A single histidine stands out on a helix of this target, a 3-oxoacyl-ACP reductase from Verrucomicrobiota, beside a largely nonpolar stretch of strands. The binder is a nanobody, numbered sequentially rather than by an antibody scheme.

Target: MRFENQVAIVTGAGRGIGHAIAVRLAREGARVACVSRTEKNAEKTADEINAARAGAAKAYVVDVSNHTDVQRIGEQILSDFGRVNILVNNAGVTRAKLRMRLSPGEWGGGG

Starting binder: QVQLVESGGGLVQPGRSLRLSCAASGYTFIGFYMAWYRQAPGKQRELVASIFLGEFIYYADSVKGRFTISRDNGKNTVYLQMNSLKPEDTAVYYCNVGAKQYWGQGTQVTVSS

Predicted structure:
Amino acid sequence: MRFENQVAIVTGAGRGIGHAIAVRLAREGARVACVSRTEKNAEKTADEINAARAGAAKAYVVDVSNHTDVQRIGEQILSDFGRVNILVNNAGVTRAKLRMRLSPGEWGGGG
Amino acid sequence: QVQLVESGGGLVQPGRSLRLSCAASGYTFIGFYMAWYRQAPGKQRELVASIFLGEFIYYADSVKGRFTISRDNGKNTVYLQMNSLKPEDTAVYYCNVGAKQYWGQGTQVTVSS
Repeated sequence: MRFENQVAIVTGAGRGIGHAIAVRLAREGARVACVSRTEKNAEKTADEINAARAGAAKAYVVDVSNHTDVQRIGEQILSDFGRVNILVNNAGVTRAKLRMRLSPGEWGGGG
Repeated sequence: QVQLVESGGGLVQPGRSLRLSCAASGYTFIGFYMAWYRQAPGKQRELVASIFLGEFIYYADSVKGRFTISRDNGKNTVYLQMNSLKPEDTAVYYCNVGAKQYWGQGTQVTVSS
């Protein structure tokens, strides 16, 4: 699979292009963190993905007015997924790794 | 290993501006969680601004409309633009990445006549 063993964070995952990208990445092998300001939307996308591939997605709701909770959610994503390879947000797609103990060569994709 | 280096602090008069930078090395700057904190003498360190996933931004009420957090994905750098500085903004400013995991050494900002 194109994204096997990769982890993606997708913001706006509950609607529109974000939803479509989250579903597509999961279908192609990625594990997906579905991030949204709207609880029901993120959960719905994660449920859709998990119905096709159990354990492939998890939903996270971000309340920007609660900065302590935003920080906790960031920690939870790292704990749940162990790494992040792809970020999809309102600015576009970015490929990177959260560095714990990584080499530069691990950022290279098939391509 | 991760290192954070703050720069851009200094002594300025009230009403002036400063731009703080935090350069990260050994850390991929994907825009996960990045924040600026400050600590005035005798006070606890407080959150000033944060940016999560490159799009979820928070500001403390005391700095809203005056301070802007931003980042440069290509350079592992986060910025704090501080406009209309007041004496109450006097503090050591610390950059934080990785949701409290990594901290810089701090840069002093002093706003005084």

All structures and outcomes here are a model's predictions, plausible but untested. Each variant is compared with the reference, the best design so far. Changed residues are the binder's, and those they contact are the target's.

## Variant 1

The changes are F to Y at position 32, L to T at 53 and A to F at 99. F32 lies against I9, G74, I77, L78 and L98; L53 against I9, T11, V35 and L87; A99 against E75. Together they lower predicted affinity. No reliable pose emerges, perhaps because hydroxyls suit these greasy patches poorly.

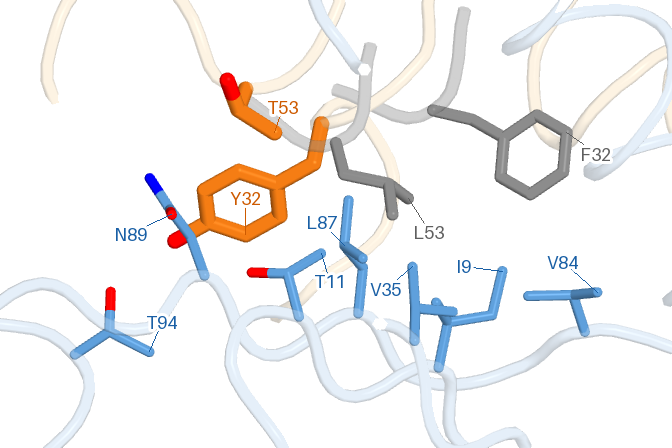
Binder positions 53 and 32 near target I9, V35 and L87, with old side chains gray, new ones orange and target residues blue. Throughout, dashed lines are the polar contacts of just the one model drawn; the text follows the consensus of the predictions, so the two can differ.

## Variant 2

E becomes I at position 55, and K becomes R at 100. E55 hydrogen-bonds to T11 and the N90 backbone, while K100 has no lasting partner. The binder is predicted to end up binding worse. Its placement is uncertain, but isoleucine cannot make glutamate's side-chain bonds.

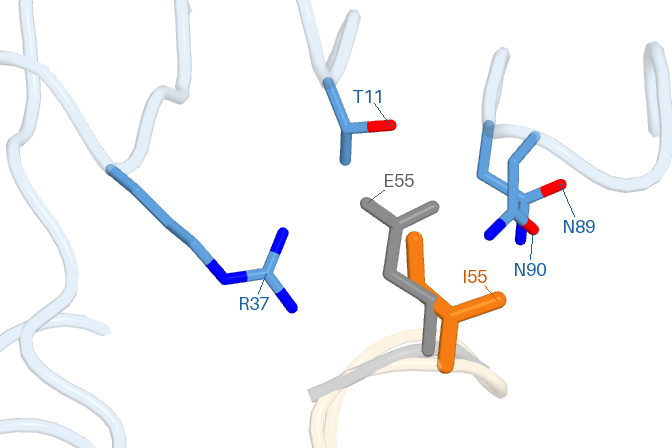
E to I at 55, overlaid on the reference pose near target T11 and N90.

## Variant 3

This variant changes Y to M at position 33, F to L at 56 and A to L at 99. Y33 meets V70 and Q71, F56 covers T11, V35, R37, V62 and V64, and A99 touches E75. Once these are in, predicted affinity is far lower, with no dependable pose. Leucine may be too small for F56's broad patch.

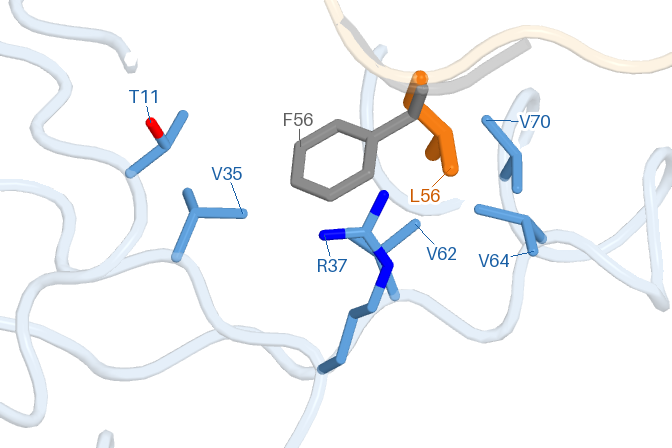
F to L at 56, overlaid on the reference pose near target V35, R37 and V62.

## Variant 4

L to F at position 53 alters the residue against I9 and L87, and Y to G at 58 removes a ring resting on H67. The pair reduces computed affinity and leaves the pose unresolved. Crowding at 53 or lost histidine contact could be responsible.

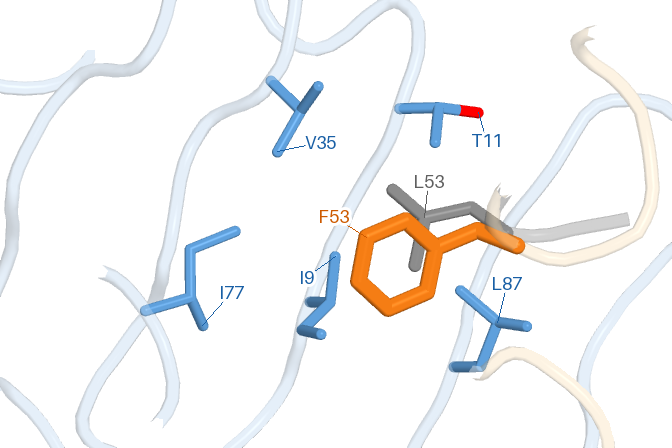
L to F at 53, overlaid on the reference pose near target I9 and L87.

## Variant 5

L becomes I at position 53, on the strands, and I becomes D at 57, which only grazes V64. Modelled binding comes out weaker, without a settled pose. Isoleucine's earlier branching may fit badly, though the new charge could also matter.

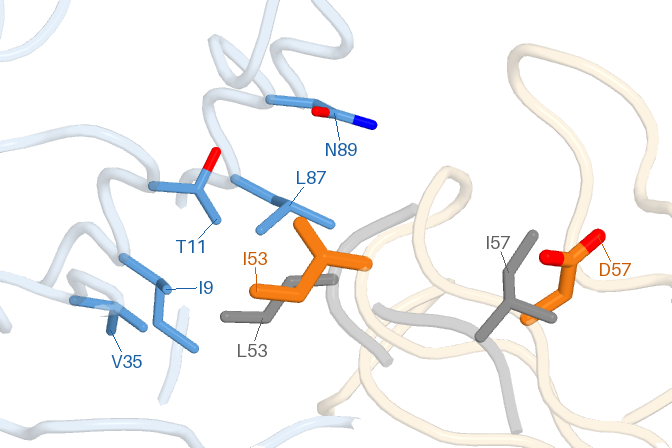
L to I at 53 and I to D at 57, with target I9, V35 and L87.

## Variant 6

The changes are Y to D at position 27, Y to H at 33 and E to D at 55, whose original residues contact L98, V70 and Q71, and T11 and N90, respectively. With them, expected affinity is lower and the pose unclear. The shorter acid at 55 may not reach its partners.

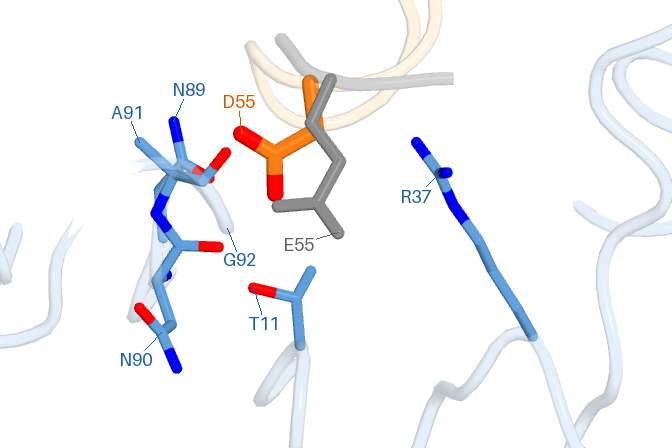
E to D at 55, near target T11 and N90.

## Variant 7

I becomes N at position 30, F becomes Y at 52 and L becomes Q at 53. I30 touches L87 and A96, F52 meets V62, V70 and G74, and L53 rests on the strands. The combination sharply lowers predicted affinity. No convincing pose remains, plausibly because each change brings a polar group to a mostly nonpolar surface.

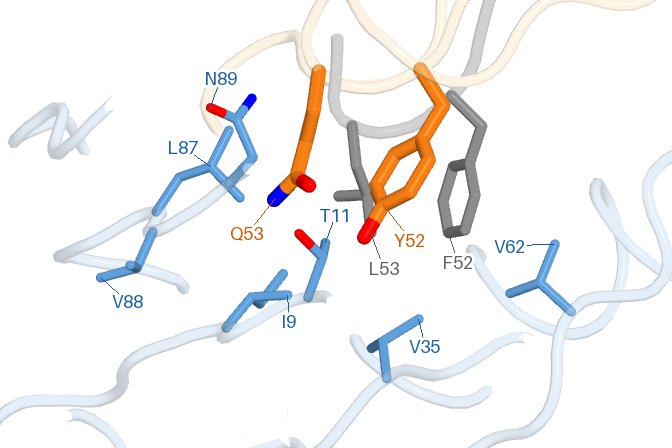
F to Y at 52 and L to Q at 53, overlaid on the reference pose near target V35, V62 and L87.

## Variant 8

Y to L at position 33 and F to L at 52 replace two rings that share V70. The binder is expected to bind far worse and cannot be placed reliably. Losing both may leave the helix poorly covered.

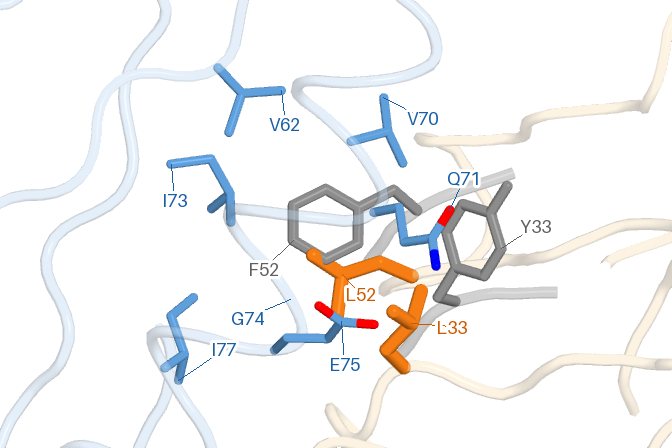
Leucines at 33 and 52, with target V70, Q71 and G74.

## Variant 9

L to I at position 53, against I9 and L87, now accompanies G to E at 54, which brushes N89. With both present, computed affinity is lower and the pose undetermined. Isoleucine is shared with variant 5, which casts suspicion on it without isolating it.

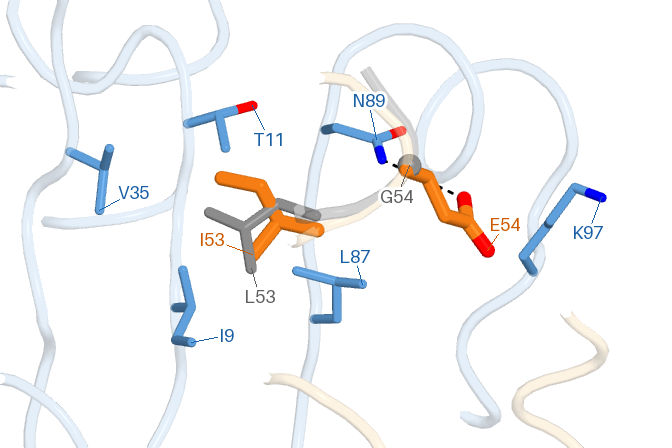
L to I at 53 and G to E at 54, near target L87 and N89.

## Variant 10

Y becomes H at position 33, beside V70 and Q71, and G becomes Y at 54, near N89. These changes greatly reduce modelled affinity, and no trustworthy pose appears. Histidine may be too polar for V70, or tyrosine too bulky at 54.

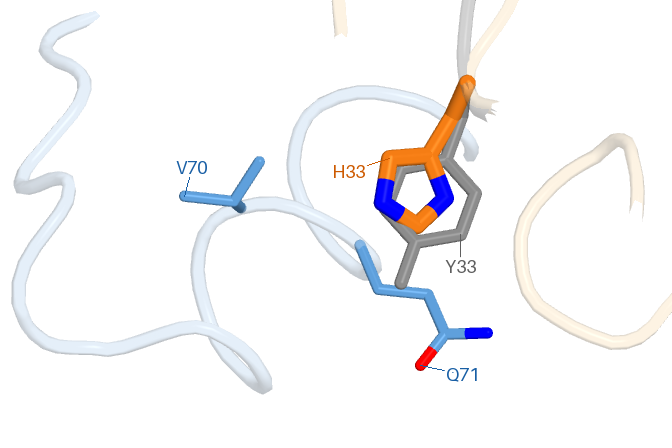
Y to H at 33, overlaid on the reference pose near target V70 and Q71.

## Variant 11

Y becomes L at position 33, on V70 and Q71, and at 102, which has no stable contact. The binder is predicted to end up binding better, and this becomes the reference.

The pose shifts: L33 additionally reaches H67, binder S50 hydrogen-bonds to that histidine, and binder A99 leaves E75. Position 102 stays unengaged. Since variant 8 also carried L33, its loss may stem from replacing F52.

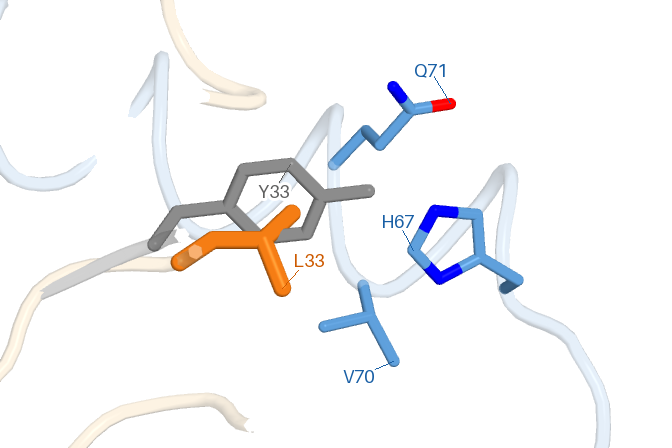
Y to L at 33, with target H67, V70 and Q71.

## Variant 12

F becomes E at position 29, previously without a steady partner, and G becomes L at 54, previously skimming N89. Once both are in, predicted affinity is higher, and they are carried forward.

In another shifted pose, E29 meets R83 and L54 lies against L87 and T94, while some neighboring contacts are exchanged. An acid near arginine and added nonpolar packing could each help.

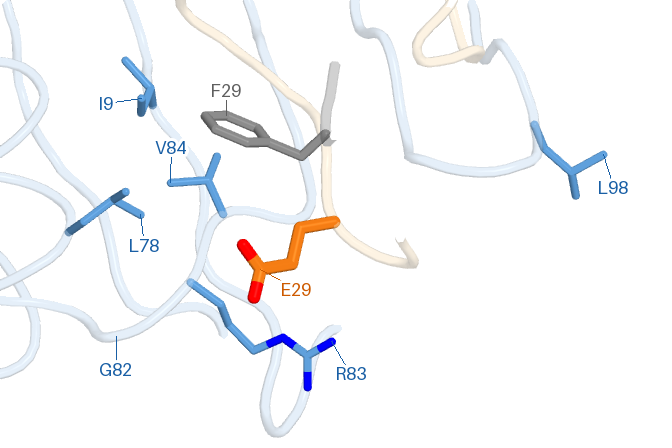
F to E at 29, with target R83 and V84.

## Variant 13

The changes are Y to T at position 27, F to M at 32 and L to F at 33. Y27 is by now unengaged, F32 touches I9, G74, L78 and V84, and L33 touches V70 and Q71. Together they raise computed affinity, giving a new reference.

The binder moves again. M32 lies against L78 and the L98 to M100 loop, pairing its backbone with R99; F33 adds M100; T27 grazes target L102. Binder E29 hydrogen-bonds to S103, while S50 releases H67. Closer engagement of the loop probably explains the gain.

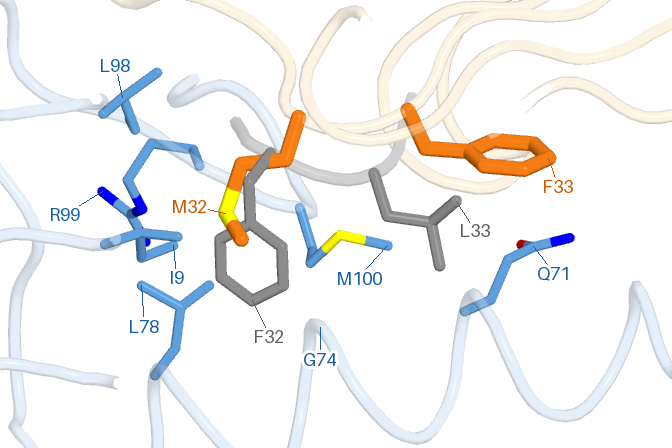
F to M at 32 and L to F at 33, with target L78, R99 and M100.

## Variant 14

F becomes L at position 52, against V70 and G74, and L becomes N at 54, now only loosely near L87, N89, N90 and T94. Modelled binding comes out far weaker, with no credible pose. As in variant 8, leucine may not substitute for the ring at 52.

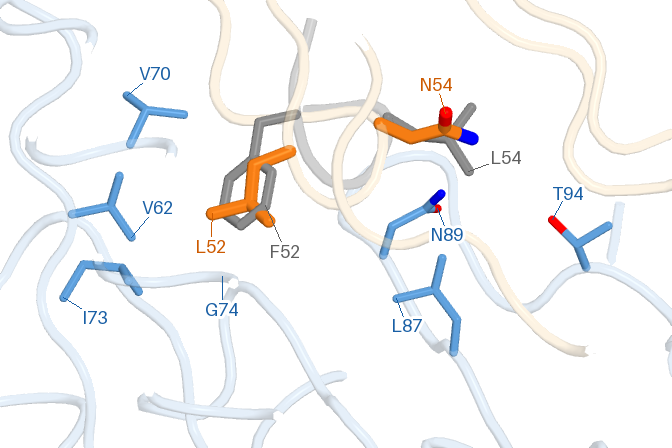
F to L at 52 and L to N at 54, with target V70, G74 and L87.

## Variant 15

F becomes Y at position 56, on the patch around V35 and V62, and I becomes L at 57, at the edge of V64. With these, expected affinity is far lower.

Y56 keeps most partners but loses V35, and L57 has no steady contact. Binder E29 loses packing against S103, while M32 gains G74. The hydroxyl may be unwelcome, but these small differences hardly explain so large a drop.

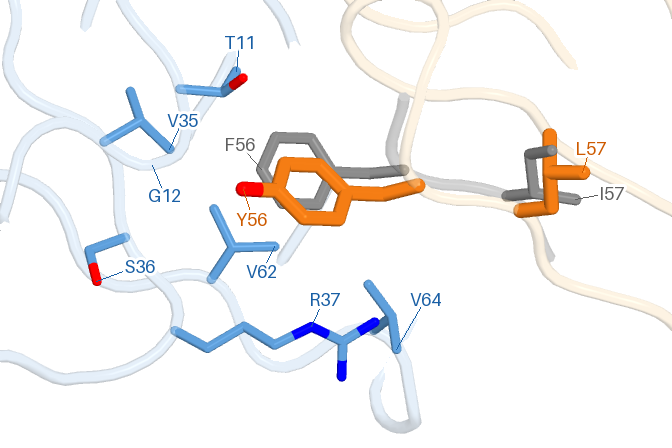
F to Y at 56 and I to L at 57, with target V35, V62 and V64.

## Variant 16

F becomes L at position 33, against V70, Q71 and M100, and Y becomes P at 58, against H67. The pair steeply lowers predicted affinity and leaves no secure pose. Leucine served at 33 earlier, so proline distorting its strand is a likelier cause, although lost M100 contact may contribute.

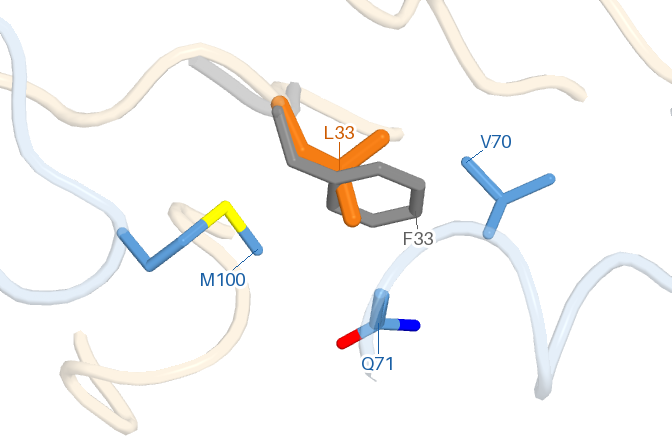
F to L at 33, overlaid on the reference pose near target V70, Q71 and M100.

## What the target asks of a binder

The best design is variant 13, which retains L102, E29 and L54 from earlier references and is predicted to bind far better than the start.

Final binder: QVQLVESGGGLVQPGRSLRLSCAASGTTEIGMFMAWYRQAPGKQRELVASIFLLEFIYYADSVKGRFTISRDNGKNTVYLQMNSLKPEDTAVYYCNVGAKQLWGQGTQVTVSS

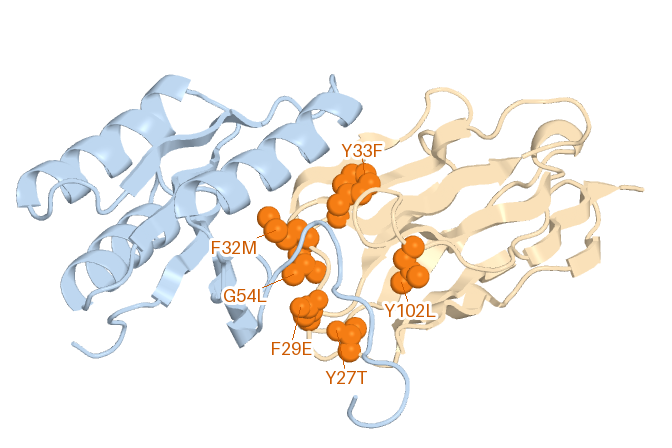
The final complex, target pale blue and binder pale orange, with side chains differing from the start as orange spheres.

The predictions favor a nonpolar core in CDR2: phenylalanine at 52 against target V70 and G74, leucine at 53 against I9 and L87, and phenylalanine at 56 over V35, V62 and V64. At its edges, binder E55 hydrogen-bonds to T11, and binder L47 and Y58 rest on H67.

In CDR1 they favor engaging the target's K97 to S103 loop. Binder I30 and M32 pair with its backbone, F33 spans the helix and M100, and E29 forms a salt bridge with R99 and hydrogen bonds with S103.

Because changes always came together, individual preferences remain inferences. The predictions argue against polar groups or altered shapes at 52, 53 and 56, shortening or removing the acid at 55, histidine at 33, and glycine or proline at 58.